# Sequence Replacements in an Antibody Fv Against a PadR N-terminal Domain Protein

The target is the transcription regulator PadR N-terminal domain-containing protein from Thermofilaceae; the sequence used may be one domain of it.

Target sequence: METRALTRLKRKTRVEILWLYISSILSEGNSYAYDISRKINERYGFNPGRVLPYVVLGKMESEGLVRSYYAERRKYYALTDKGRQTYCLALEMLRELLQKLPETPCRESASDPKPA

Starting antibody Fv, heavy variable chain (HC) and light variable chain (LC), each numbered sequentially from its own first residue: VH: DVQLQESGPSLVKPSQTLSLTCSVTGDSVTSQSWSWIRKFPGNRLEYMGYVHPRGDSDYNPSLKSRISITRDTSKNQYYLDLNSVTTEDTATYYCANELHEYWGQGTLVTVSA VL: DIVLTQSPATLSVTPGNSVSLSCRASQSVLVVFHWYQQKSHESPRLLIKFASQLMSGIPSRFSGSGSGTDFTLSINSVETEDFGMYFCQQLYEEPFTFGGGTKLEIK

Predicted structure:
Amino acid sequence: METRALTRLKRKTRVEILWLYISSILSEGNSYAYDISRKINERYGFNPGRVLPYVVLGKMESEGLVRSYYAERRKYYALTDKGRQTYCLALEMLRELLQKLPETPCRESASDPKPA
Amino acid sequence: DVQLQESGPSLVKPSQTLSLTCSVTGDSVTSQSWSWIRKFPGNRLEYMGYVHPRGDSDYNPSLKSRISITRDTSKNQYYLDLNSVTTEDTATYYCANELHEYWGQGTLVTVSA
Amino acid sequence: DIVLTQSPATLSVTPGNSVSLSCRASQSVLVVFHWYQQKSHESPRLLIKFASQLMSGIPSRFSGSGSGTDFTLSINSVETEDFGMYFCQQLYEEPFTFGGGTKLEIK
Repeated sequence: METRALTRLKRKTRVEILWLYISSILSEGNSYAYDISRKINERYGFNPGRVLPYVVLGKMESEGLVRSYYAERRKYYALTDKGRQTYCLALEMLRELLQKLPETPCRESASDPKPA
Repeated sequence: DVQLQESGPSLVKPSQTLSLTCSVTGDSVTSQSWSWIRKFPGNRLEYMGYVHPRGDSDYNPSLKSRISITRDTSKNQYYLDLNSVTTEDTATYYCANELHEYWGQGTLVTVSA
Repeated sequence: DIVLTQSPATLSVTPGNSVSLSCRASQSVLVVFHWYQQKSHESPRLLIKFASQLMSGIPSRFSGSGSGTDFTLSINSVETEDFGMYFCQQLYEEPFTFGGGTKLEIK
């Protein structure tokens, strides 16, 4: 049974940072919302939902991380230079976080107190 | 400006297949996913499913064994087929775009012996 | 399935007064949430998308707020054309679901 804390971590590292996964997909080529959603499911193993990517893409565009344009009667998105820089900074922040968290508790329990 | 228009029979007998057409103007049926939604007597709305830009479909699990949503890109239309209907399928049927921003005017389908 | 509970079921208001309609989701839907108006013999009309974004052509007296599980549609200075049914919808998790509606009627 998964703990509530781990369930929350999954949500916080999947749908609640969806912009990171969208940025990853767009770094490989411009795409439209349905295709982005499908690729996230295929590559990262979670379903971002049909509609949430539209919300996140809209926020990303308002922040200048992506831009949209029409081609072949579809609304495509492209990662901007600011979007690429933000993605790379976010990856560095996550790497630094992991480096700061000690792995001591995950070692074998040689130091565990013995029950009486 | 996207416009959607439902068409099809207003009366269907139990056990038959309900078949409806949505005509799309102002956009391509391949530009996004397109949806069917129905409203029962008593103001209950139910999402039915989508057809997607690649031609594949997704359905509400409650309907999955009976529903088919398909499209014809040359006519710029998409379709609802609901098999084995009962009187409980009596509803107003709407077509809508992917985000449910634009709805057709709706067509009432009565299922009656 | 995510259940949306709208309250009140009926809301009587004198034109010129302000009202708030409530919709509560059984689990978080973030902001992936719409408000619709439906008048007699018409199709639903999207008023507010993504919890707070007013659709083009909708009067500014309409506004939406909330995130997660609790959502509010506010109408400042209700006008006679505002009477009718109001529905909420979540689009966070399939199957997408709707609230049971609030009837806004003249007092």

Structures and binding outcomes alike are computed, the outcomes from scores of the predicted interfaces, and nothing here is measured.

## 1. HC L99->M

This design replaces leucine with methionine at HC position 99, in CDR-H3. Predicted affinity decreases, and the starting design remains the incumbent. L99 rests against target V51 and Y54, and M99 keeps both contacts. The visible loss is elsewhere: LC V32 no longer reaches target V55. Methionine is also apolar but more flexible, so a less well-ordered fit is a possible reason, though the contacts at position 99 do not show one.

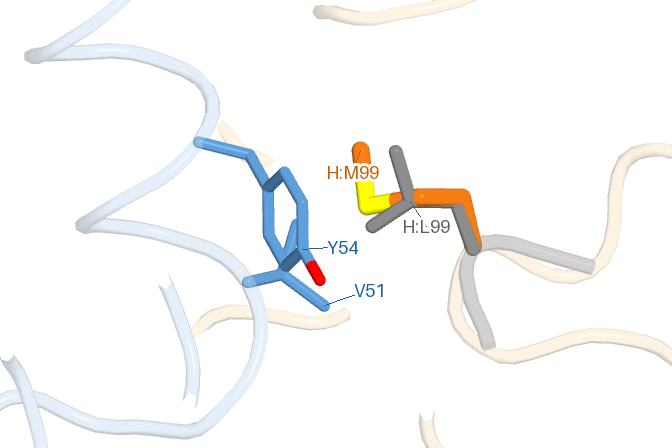
Close-up of HC L99->M, with the old side chain in gray, the new one in orange and target residues V51 and Y54 in blue. In every panel, a dashed line is a polar contact in that particular model; the text goes by what most predictions agree on, which may be fewer bonds.

## 2. LC L30->E

In CDR-L1, glutamate takes the place of leucine at LC position 30. Predicted binding is reduced, and the incumbent stands. L30 packs against target L52, whereas E30 makes only marginal contact with it. Two contacts appear on the heavy chain, S31 against target R73 and a hydrogen bond from H52 to target R50, but they do not offset the decline. The likely reason is polarity: a charged side chain gains little beside an apolar leucine.

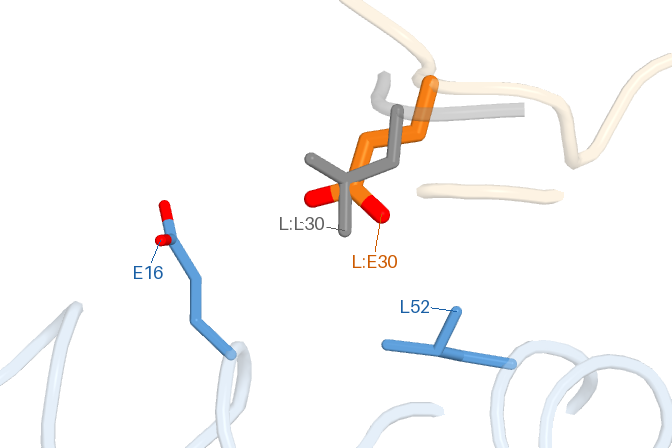
Close-up of LC L30->E, with target residues E16 and L52 drawn.

## 3. LC F50->L

The replacement here is leucine for phenylalanine at LC position 50, in CDR-L2. Predicted affinity decreases, so the incumbent is retained. F50 covers target V51, Y54 and V55; L50 holds on to V55 alone. LC V32 also loses V55 and LC F96 loses V51, while LC L30 gains a contact with target E16. Leucine is smaller and lacks the aromatic ring, which probably leaves this apolar patch less well covered.

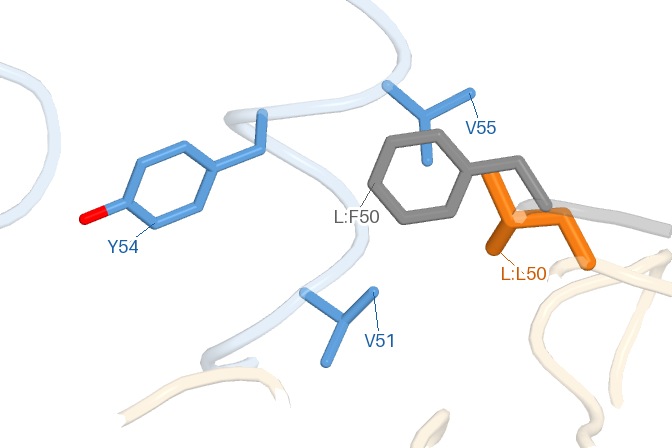
Close-up of LC F50->L, with target residues V51, Y54 and V55 drawn.

## 4. HC S33->N

Asparagine replaces serine at HC position 33, in CDR-H1. Predicted binding is unchanged, and the incumbent is kept. S33 sits at the edge of target Y34, and N33 lies loosely near both Y34 and R50. Around it, contacts are exchanged: HC Y47 gains a hydrogen bond and HC E98 a salt bridge, both to target R50, while H52 loses its packing on R50, R54 its packing on Y34, and D56 its hydrogen bond to Y34. These gains and losses may roughly cancel.

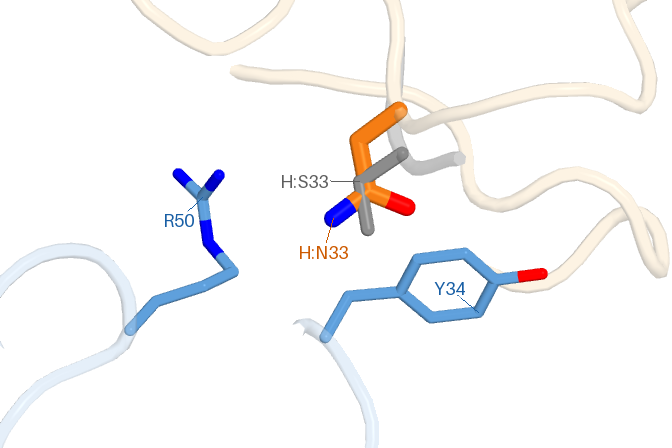
Close-up of HC S33->N, with target residues Y34 and R50 drawn.

## 5. HC S31->F

At HC position 31, also in CDR-H1, serine gives way to phenylalanine. Predicted affinity decreases, and the incumbent is not displaced. S31 only grazes target R73 and R74, while F31 lies firmly against R73. LC L30 also gains target E16. In exchange, the backbone hydrogen bond from HC T30 to target R74 disappears, and HC P53 and R54 both lose their packing on target Y34. The large ring may disturb its neighbors more than its own new contact repays.

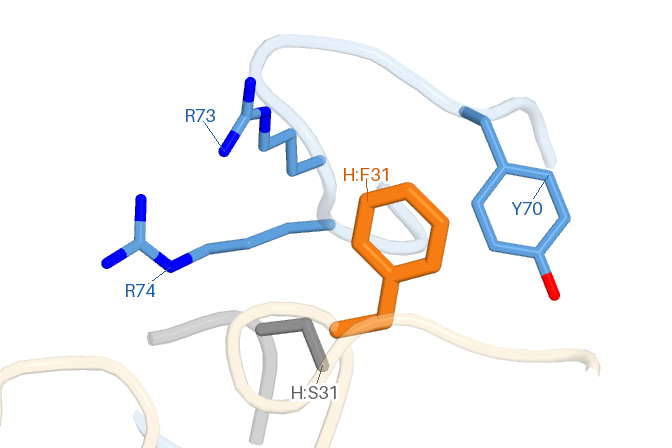
Close-up of HC S31->F, with target residues Y70, R73 and R74 drawn.

## 6. LC L91->Y

This design puts tyrosine in place of leucine at LC position 91, in CDR-L3. Predicted binding is greatly reduced, leaving the incumbent as it was. L91 packs against target V51. With Y91, the model does not settle on a trustworthy placement of the two proteins, so no replacement contact can be read. Tyrosine is bulkier and carries a hydroxyl group, and a plausible inference is that the space beside V51 does not accommodate it.

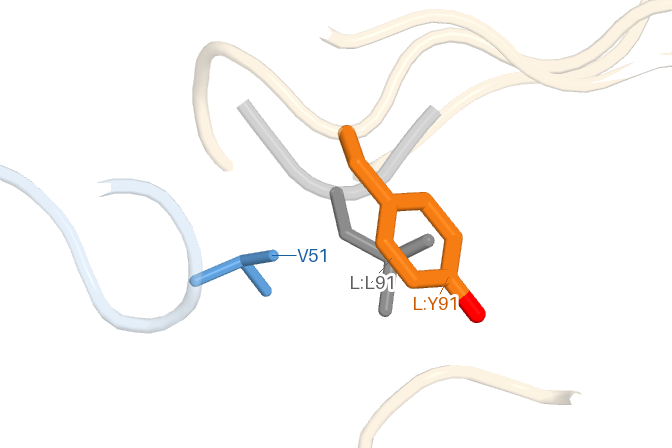
Close-up of LC L91->Y, with target residue V51 drawn.

## 7. HC P53->L

Leucine replaces proline at HC position 53, in CDR-H2. Predicted affinity increases, and this design becomes the incumbent. P53 touches target Y32 and Y34; L53 keeps Y34 and adds R74. Nearby, HC H52 exchanges its packing on target R50 for a hydrogen bond to it, HC E98 forms a salt bridge with R50, and HC D56 loses its hydrogen bond to Y34. Leucine's longer, more flexible side chain probably helps it reach across to R74.

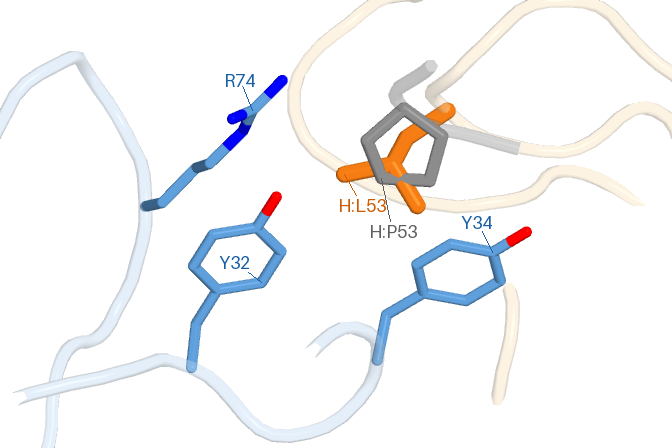
Close-up of HC P53->L, with target residues Y32, Y34 and R74 drawn.

## 8. HC H52->D

Next to L53 in CDR-H2, aspartate replaces histidine at HC position 52. Predicted binding is improved, and the design is carried forward as the incumbent. H52 packs on target Y34 and hydrogen-bonds to target R50. D52 still packs on Y34 but now hydrogen-bonds to it instead. HC Y47 takes up a hydrogen bond to R50 and LC F50 regains Y54, while HC D58 loses its salt bridge with R50 and HC E98 its packing there. A compact acid that can hydrogen-bond to the tyrosine appears to suit this spot.

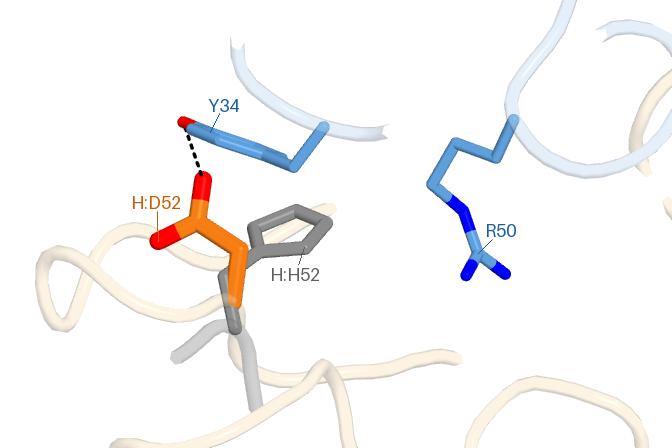
Close-up of HC H52->D, with target residues Y34 and R50 drawn.

## 9. HC T30->A

Alanine replaces threonine at HC position 30, in CDR-H1. Predicted affinity is unchanged, and the incumbent holds its place. The backbone of T30 hydrogen-bonds to target R74; A30 stays close to R74 but loses that bond. LC F50 also gives up its contact with target Y54. Since the prediction does not move, neither the backbone bond nor the threonine side chain seems to contribute much in this design.

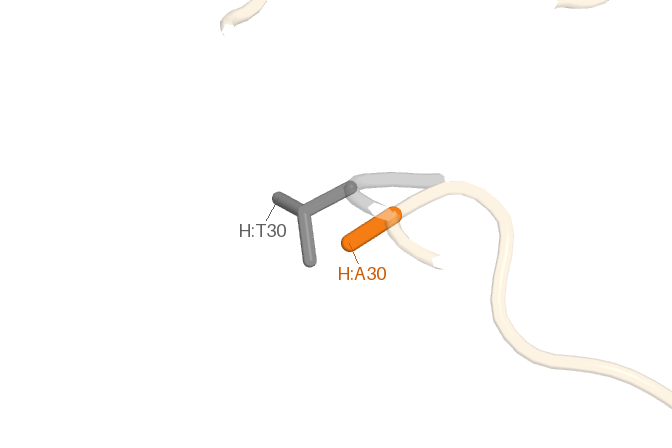
Close-up of HC T30->A; no target residue is close enough to be drawn.

## 10. HC L99->N

Position 99 of the heavy chain is replaced again, this time with asparagine. Predicted binding is greatly reduced, and the incumbent remains in place. L99 packs on target V51 and Y54, but N99 has no lasting contact with the target, and LC F50 loses Y54 as well. Asparagine is polar, so it is probably a poor partner for the apolar surface that leucine covers. Methionine, which stays apolar, keeps both contacts and costs less in its own comparison.

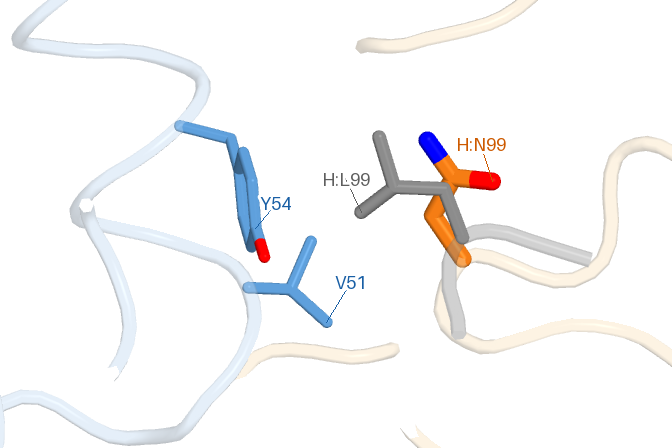
Close-up of HC L99->N, with target residues V51 and Y54 drawn.

## 11. HC V29->D

Aspartate replaces valine at HC position 29, in CDR-H1. Predicted affinity increases, and this design is the new incumbent. V29 has no lasting contact with the target, and D29 only comes near target R73. HC T30 now packs on R73 but loses its backbone hydrogen bond to R74, while HC L53 loses its packing on Y32 and R74. The contact list does not account for the gain; attraction between the new negative charge and the nearby arginines is a reasonable but unproven explanation.

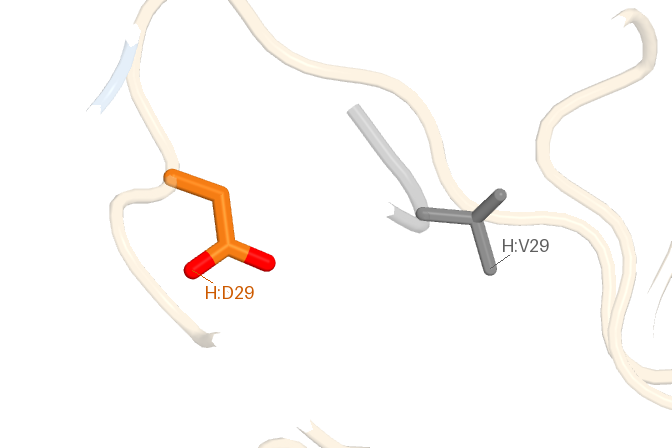
Close-up of HC V29->D, with the old binder laid onto the new pose; no target residue is close enough to be drawn.

## 12. LC L91->I

Isoleucine replaces leucine at LC position 91. Predicted binding is greatly reduced, and the incumbent is unaffected. Both side chains pack on target V51, and the only listed loss is the packing of HC T30 on target R73, so the contacts do not explain the size of the drop. Isoleucine matches leucine in size and polarity but branches closer to the backbone, which suggests that side-chain shape matters here.

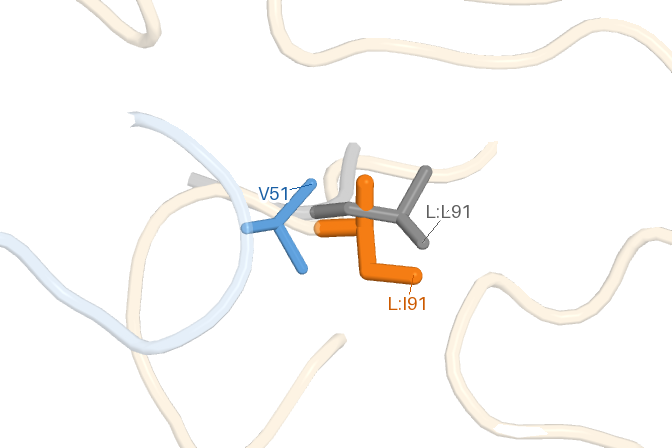
Close-up of LC L91->I, with target residue V51 drawn.

## 13. HC S33->D

Aspartate replaces serine at HC position 33. Predicted affinity decreases sharply, and the incumbent stays. In the incumbent, S33 hydrogen-bonds to target R50. D33 packs on the same arginine and forms a salt bridge with it, which looks favorable on paper, so the contacts do not explain the result. One possibility is that another acid is poorly tolerated where the binder already places several around R50.

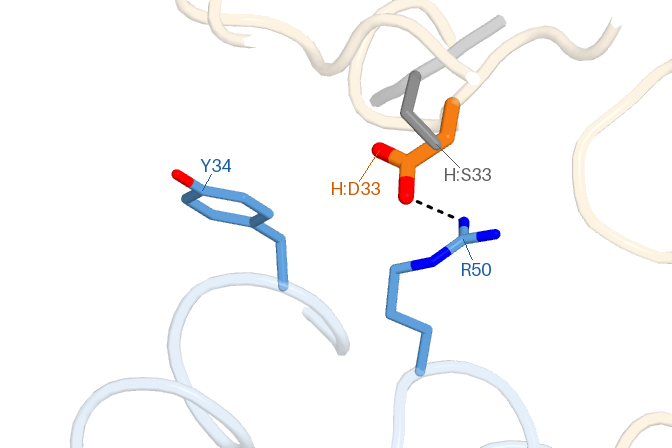
Close-up of HC S33->D, with target residues Y34 and R50 drawn.

## 14. HC S33->G

Glycine now replaces serine at the same HC position 33. Predicted binding is greatly reduced, and the incumbent is retained. G33 has no side chain with which to keep the hydrogen bond to target R50, and no lasting contact replaces it. HC Y47 loses its own hydrogen bond to R50, and LC F96 its packing there. The loss of the serine hydroxyl is the simplest explanation.

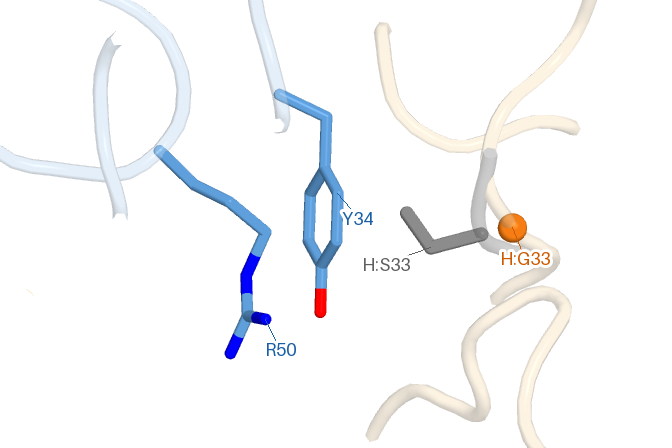
Close-up of HC S33->G, with target residues Y34 and R50 drawn.

## 15. LC F50->T

Threonine replaces phenylalanine at LC position 50. Predicted affinity decreases, and the incumbent stands. F50 packs on target V51 and V55, while T50 retains only V55. As with leucine at this position, a smaller side chain without a ring covers less of the apolar patch, which fits the decline.

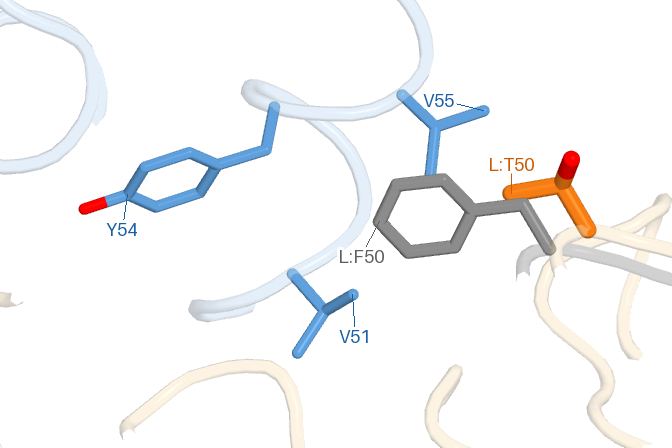
Close-up of LC F50->T, with target residues V51, Y54 and V55 drawn.

## Final design

The best design carries three heavy-chain replacements, V29->D/H52->D/P53->L, and its predicted affinity is much higher than that of the starting design.

Final antibody Fv sequence: VH: DVQLQESGPSLVKPSQTLSLTCSVTGDSDTSQSWSWIRKFPGNRLEYMGYVDLRGDSDYNPSLKSRISITRDTSKNQYYLDLNSVTTEDTATYYCANELHEYWGQGTLVTVSA VL: DIVLTQSPATLSVTPGNSVSLSCRASQSVLVVFHWYQQKSHESPRLLIKFASQLMSGIPSRFSGSGSGTDFTLSINSVETEDFGMYFCQQLYEEPFTFGGGTKLEIK

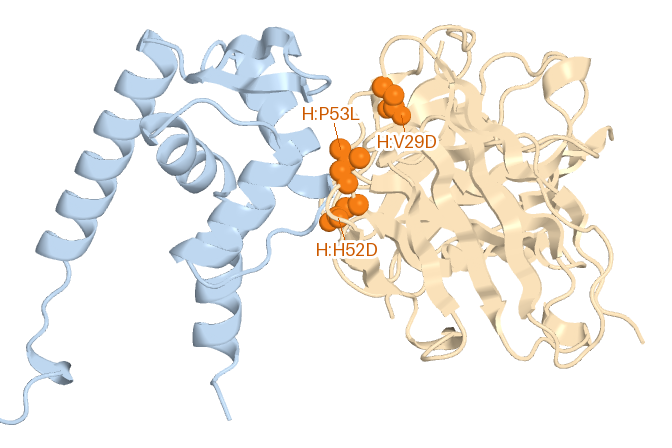
The whole final complex, with the target in pale blue, the binder in pale orange and the side chains that differ from the start shown as orange spheres.

## What this target wants from a binder

The predictions favor an apolar core facing target V51, L52, Y54 and V55. HC L99 and LC L91 are best left as leucine: every replacement tried at either lowers predicted binding, even when contacts survive. LC F50 favors a large aromatic over leucine or threonine, and LC L30 favors an apolar side chain over glutamate.

Around target Y34 and R50, polar and acidic groups do the work. HC D52 hydrogen-bonds to Y34, and LC E94 forms a salt bridge with R50. HC S33 favors a small hydroxyl side chain in the later background; asparagine is neutral in the starting design, while aspartate and glycine are costly later. More negative charge near R50 is therefore not automatically better.

Near target R73 and R74, an acid at HC 29 is favored, though its contacts do not show why. Bulk at HC 31 is best avoided, and HC 30 tolerates alanine. Leucine at HC 53 is favored over proline, although its contacts shift as the design changes. HC R54 remains close to target R38, a like-charge pairing that no replacement here tests.